The target was large ribosomal subunit protein uL6.

Target sequence: MKQIVVNQTVKIPEGLTVTAKSRQVTVKGPRGVLKRSFKHLALDIRMVNPRLLKVEKWFGTKKELAAVRTVCSHIENMLKGVTKGFLYKMRAVYAHFPINCVTTENNSVIEVRNFLGEKYIRRVRMAPGVTVTNSTKQKDELIVEGNSIEDVSRSAASPTVRPQ

Starting minibinder sequence: GSEEDLRKMEREHRRMMREIRSPRARRRARRRFRRLKRRYRRMVRRHGDDDDMDGAVVFMAKYVDPGDDEAPFYFLIPR

All structures and outcomes described here were predicted by computation and, though plausible, have not been checked by experiment.

Trial 1 introduced F75N into the binder's second strand, and the variant scored far below the starting design, which remained the parent. F75 had rested against target M90 and V124, whereas the asparagine variant could not be placed on the target reliably. A small polar amide was probably a poor substitute for a ring on this hydrophobic patch.

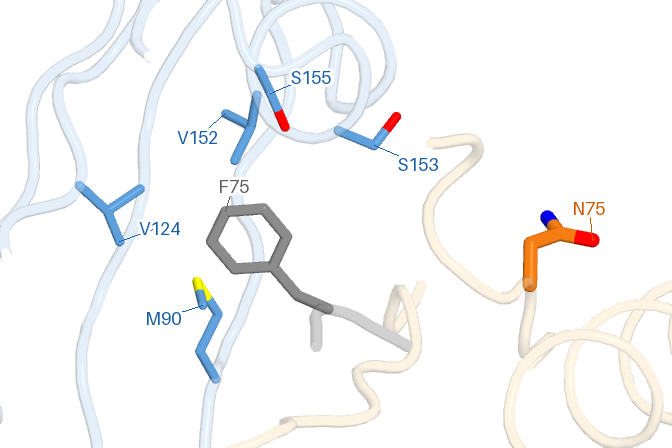
F75N laid onto the parent's pose near target M90 and V124, with the old side chain in gray, the new one in orange and target residues in blue. These views use one predicted model apiece and draw its polar contacts as dashes; the discussion ignores those that don't recur across predictions.

In trial 2, M60F in the binder's first strand was predicted to bind worse. The backbone hydrogen bond to target R91 survived and the ring lay against target V93, but the pose shifted. Binder D65 gained a salt bridge with target K80, and binder F73 met target S153. These apparent gains left the decline unexplained.

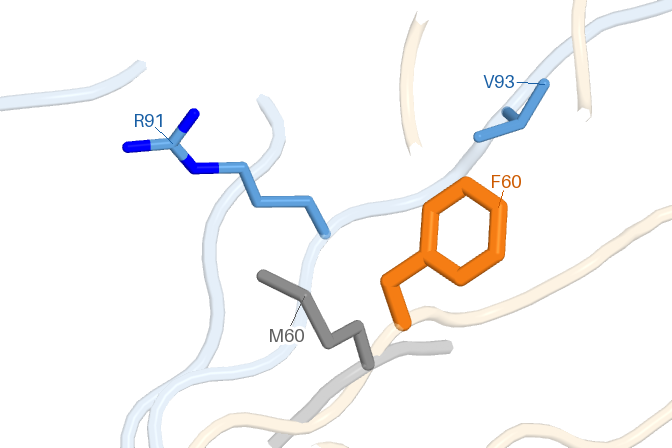
M60F beside target R91 and V93.

Trial 3 made Y63P at the end of the first strand. It outperformed the parent in silico by a wide margin and was carried forward. Tyrosine had touched target F86 and Y88, while proline kept only Y88. The binder settled into a different pose, in which its A61 also reached Y88 and its E70 met F86 and formed a salt bridge with target K80, although its F59 left target L142. The smaller, more rigid residue may have helped by letting its neighbors seat better.

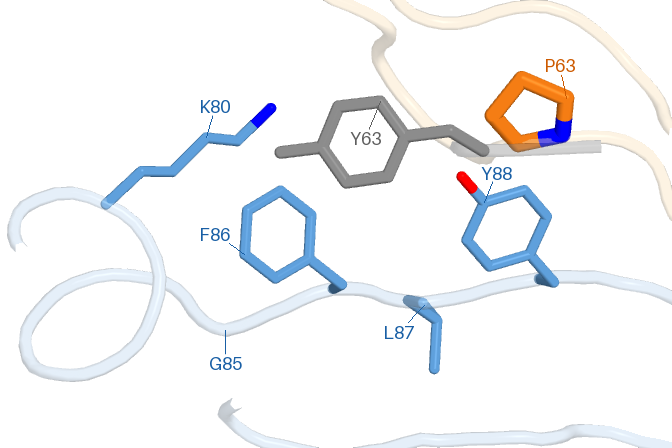
Y63P with target K80, F86, L87 and Y88.

The loop mutation E70D, in trial 4, scored level with the new parent. Aspartate preserved the salt bridge to target K80 but, being shorter, no longer lay against target F86. That extra contact seemed dispensable while the charge pair remained.

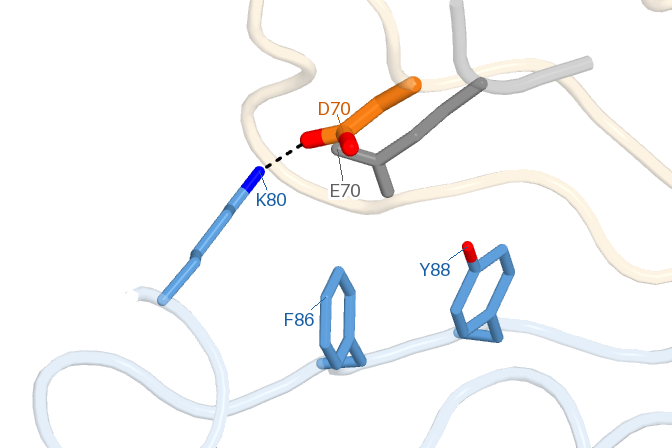
E70D near target K80, F86 and Y88.

Trial 5 tested K62R in the first strand, which was computed to be neutral. Lysine and arginine made the same backbone hydrogen bond with target K89. Strand pairing of this kind uses main-chain atoms, which probably explains why a conservative side-chain exchange mattered so little.

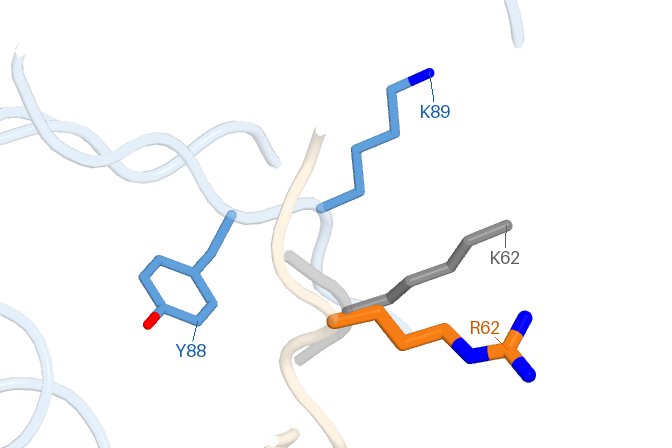
K62R alongside target Y88 and K89.

With V64W, in the loop after the first strand, trial 6 underperformed in silico. Like valine, tryptophan hydrogen-bonded to the backbone of target L87 and leaned on target L87 and K89. Elsewhere, binder F73 lost touch with target A156. The contacts gave no clear cause, though the much larger side chain had found no new partner.

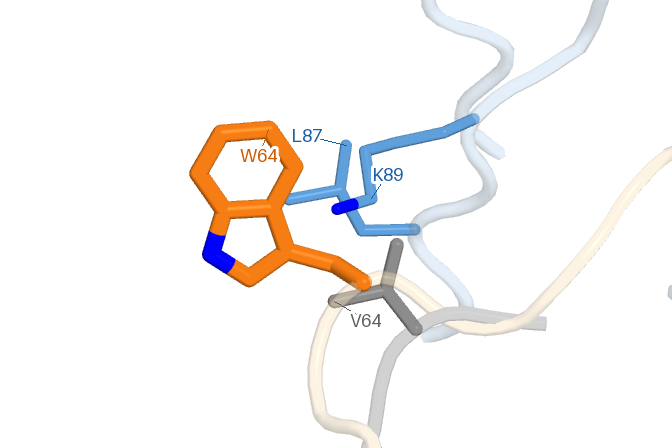
V64W next to target L87 and K89.

Trial 7 combined V57R in the first strand with I77N in the second, and the pair was computed to be unfavorable. V57 had nestled against target A95 and I99, whereas arginine put its positive charge near target R122. I77 had covered target R122 and V124, whereas asparagine only grazed V112 and R122. Binder V58 also lost its packing against target V93. Charge repulsion and lost nonpolar contact were both plausible causes, and the trial could not separate them.

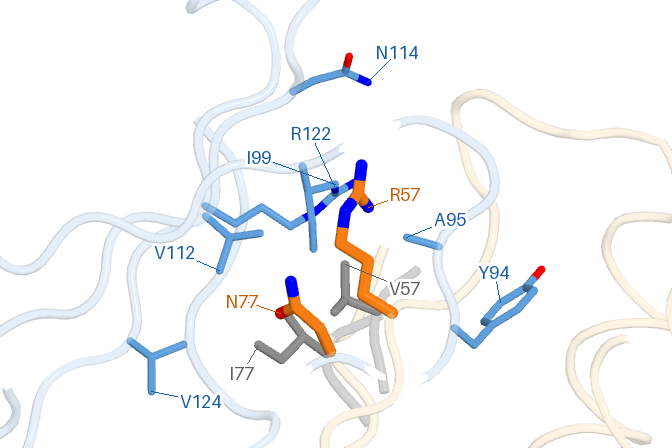
V57R and I77N among target A95, I99, V112, R122 and V124.

Trial 8 paired D5F in the first helix with F73Q in the second strand, and predicted binding was essentially unchanged. F5 gave up the aspartate's hydrogen bond to target Y94 and spread over target V93, Y94 and A95. Q73 made the opposite trade, exchanging packing against target Y88, S153 and A156 for a hydrogen bond to S153. Binder K8 gained hydrogen bonds to the target backbone, while binder M9 and V58 lost contacts around target Y94. Gains and losses may have offset each other, and neither mutation was kept.

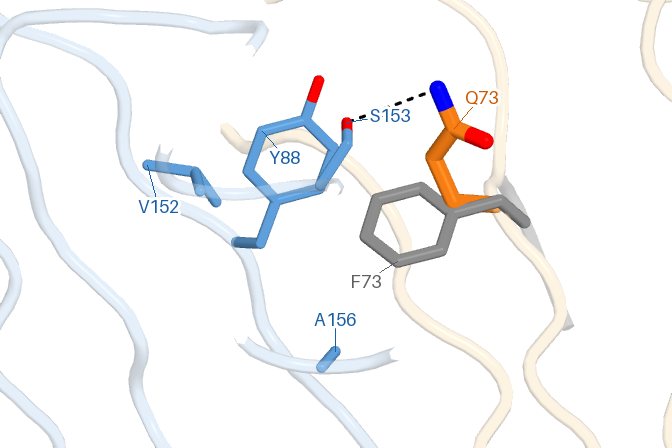
F73Q with target Y88, V152, S153 and A156.

In trial 9, R79P at the binder's C-terminus was predicted to bind better and became part of the parent. Both residues only brushed target R122, and binder F73 lost its contact with target A156, so added packing did not account for the gain. Removing a positive charge near R122, or stiffening the end of the chain, might have been responsible.

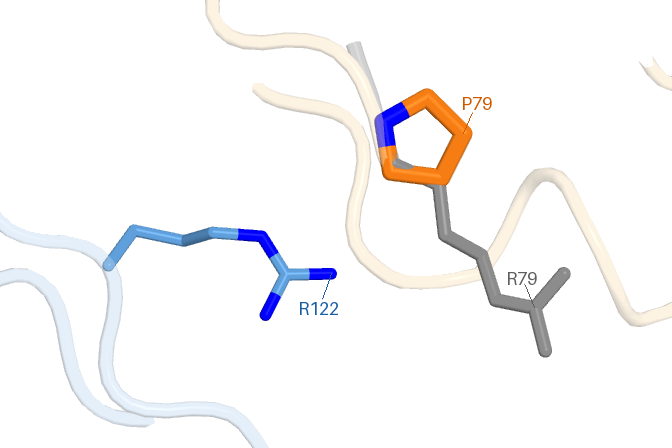
R79P beside target R122.

V58L, the first-strand mutation of trial 10, scored about the same as the parent. Leucine retained the backbone hydrogen bonds with target V93 and Y94, and still packed against V93, though no longer against Y94. With the strand pairing intact, either aliphatic side chain appeared adequate.

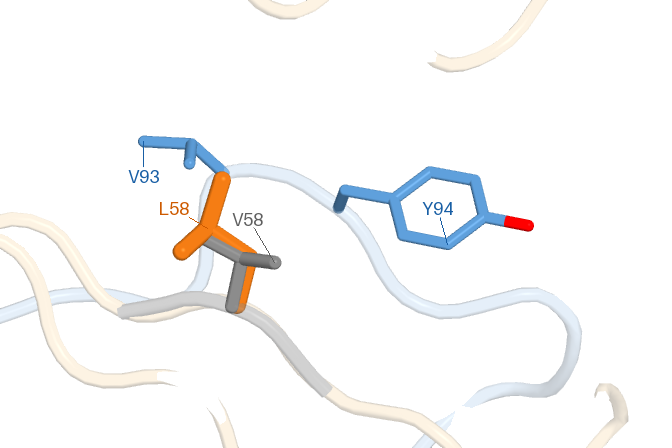
V58L against target V93 and Y94.

Trial 11 placed F59R in the middle of the first strand and scored below the parent. The phenylalanine had occupied a largely hydrophobic site formed by target M90, R91, A92, I99, C101 and V112. Arginine lost I99 and V112 but reached target D140, forming a salt bridge and a hydrogen bond to its backbone. The cost of stripping water from a charged group in such surroundings probably outweighed these new bonds.

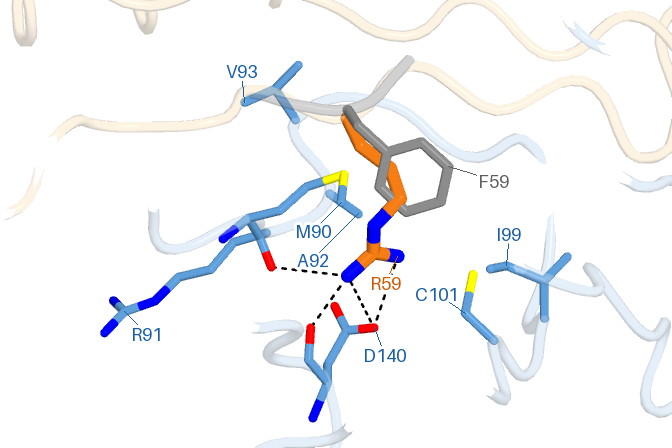
F59R amid target M90, A92, I99, C101 and D140.

In trial 12, E12D in the first helix made no appreciable difference in silico. Glutamate had lain against target V93, while aspartate formed a salt bridge with target R91 instead, apparently an even exchange. Binder F73 regained target A156, a contact that had come and gone without tracking the outcomes.

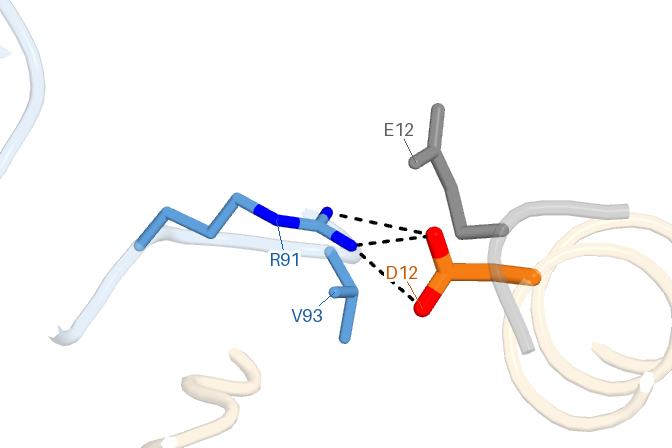
E12D near target R91 and V93.

Trial 13 changed adjacent first-strand residues with K62Y and P63E, and the variant was predicted to bind far worse. Y62 kept the backbone bond to target K89 and added packing against it. E63 still touched target Y88 and formed a salt bridge with target K80, but binder E70 lost its own bridge to that lysine, and binder A61 parted from target Y88 and M90. This undid some of the contacts that had arrived with Y63P, making the loss of proline a likely cause, although K62Y could have contributed.

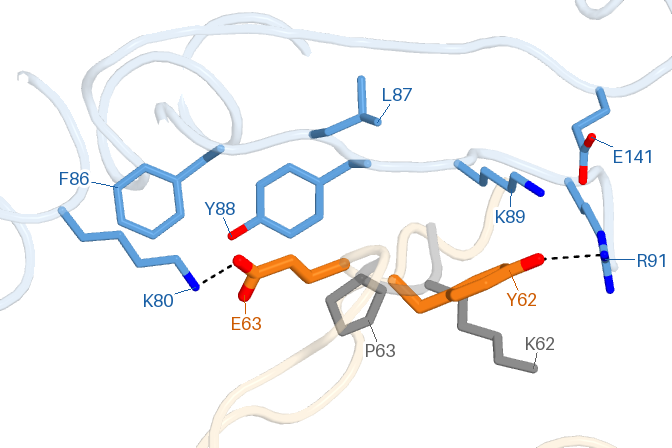
K62Y and P63E with target K80, F86, Y88 and K89.

Trial 14 brought together G55Q in the third helix and F75I in the second strand. The variant scored above the parent and replaced it. G55 had scarcely reached target R122, whereas Q55 hydrogen-bonded to it through the binder's backbone. F75 had packed only against target V124 in this parent, while I75 also engaged target M90, A156 and P159. The branched side chain may have fitted the hydrophobic patch more closely, but neither mutation was tested alone.

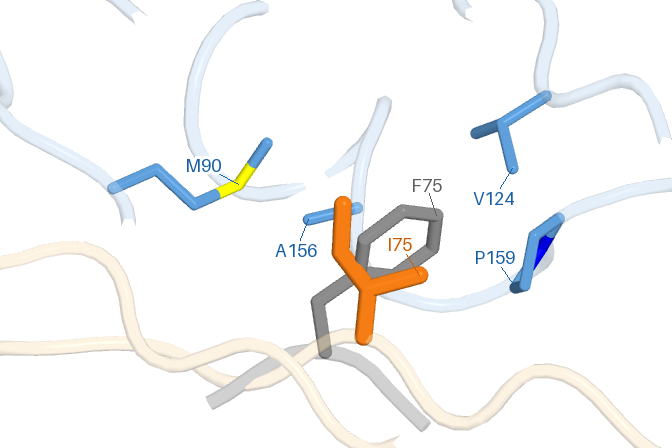
F75I among target M90, V124, A156 and P159.

F59A, in trial 15, performed on a par with the parent in silico and was not kept. Of the ring's broad site, alanine touched only target M90. Elsewhere, binder E12 gained a salt bridge with target R91 and binder Q55 met target F97, while binder R24 approached the like charge of target R69. The favorable additions may have compensated, or the ring may have contributed less than its contacts suggested. Taken with F59R, the result implied that this site tolerated a small nonpolar residue more readily than a long, charged one.

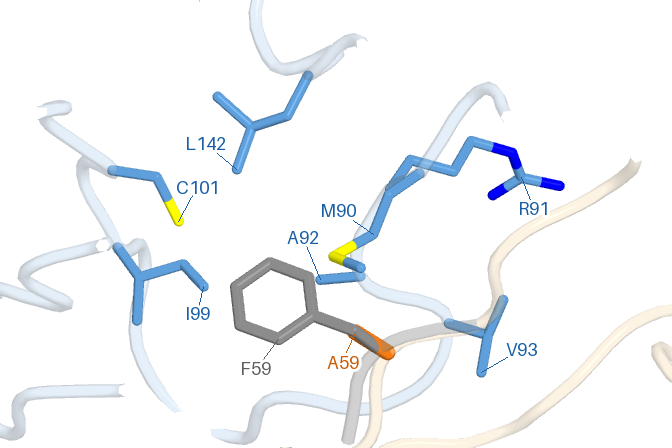
F59A with target M90, A92, I99 and C101.

Trial 16 combined V58S and F73E, one in each strand, and underperformed in silico. Serine held the backbone bonds to target V93 and Y94 but lost valine's packing against them. F73 had contacted target Y88, V152, S153 and A156, whereas glutamate hydrogen-bonded to S153 and touched target A157. Binder I75 also slipped off target V124. Reduced hydrophobic contact probably outweighed the new contacts made by the binder's loop, though the decline could not be assigned to either mutation.

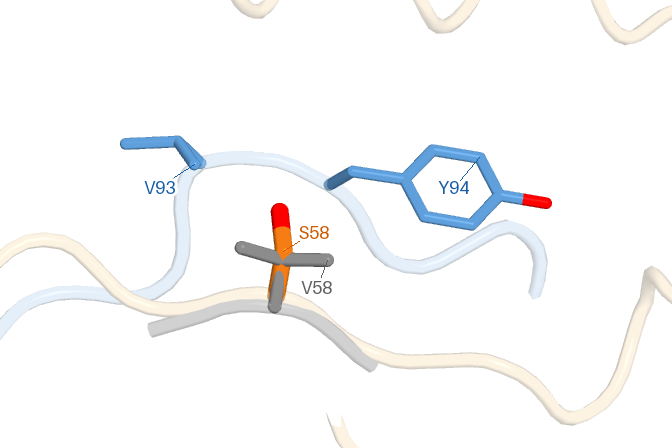
V58S beside target V93 and Y94.

In trial 17, E12R in the first helix and D65L in the loop were together computed to be unfavorable. R12 touched target V93 as glutamate had. D65 had only skimmed target K80, while leucine packed against target L87 and paired with its backbone. Binder P66 gained contact with target F86, but binder D69 lost a hydrogen bond to target N77. That loss, or the removal of acidic residues near a basic target surface, may have outweighed the added packing.

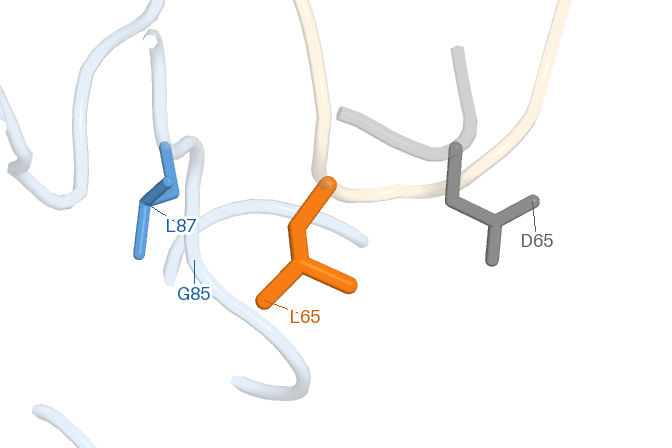
D65L near target G85 and L87, with the parent laid onto the variant's pose.

The best design overall was the variant from trial 14, which carried G55Q, Y63P, F75I and R79P. It was predicted to bind far better than the starting design, and its interface was modelled with confidence.

Final sequence: GSEEDLRKMEREHRRMMREIRSPRARRRARRRFRRLKRRYRRMVRRHGDDDDMDQAVVFMAKPVDPGDDEAPFYILIPP

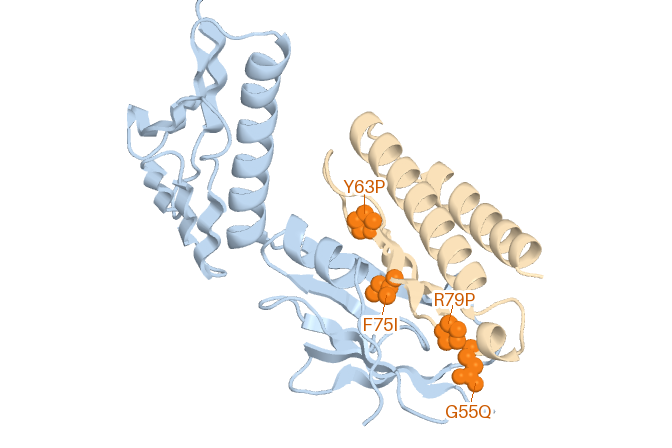
The whole final complex, with the target in pale blue, the binder in pale orange and the side chains that differ from the start as orange spheres.

The predictions favored a binder that paired its backbone, through residues 58, 60, 62 and 64, with the target strand running from L87 to Y94. Proline at binder position 63 gave the clearest single benefit, in a pose that set binder A61 against target Y88 and an acidic residue at binder position 70, either glutamate or aspartate, against target K80. Around this pairing, the preferred binder side chains were nonpolar and of moderate size: valine at 57 and 64, valine or leucine at 58, methionine at 60, and isoleucine at 75 and 77 over target V124. Proline was preferred to arginine at 79, and glutamine at 55 was favored in company with I75. Position 59 accepted phenylalanine or alanine, and 12 and 62 tolerated exchanges that preserved their charge.

The predictions disfavored large aromatic residues at binder positions 60 and 64, arginine at 59 and, especially, asparagine at 75. On the less certain evidence of paired mutations, they also argued against replacing P63, bringing positive charge near target R122, removing the acids at 12 and 65 together, or trading hydrophobic contact for serine at 58, glutamate at 73 or asparagine at 77.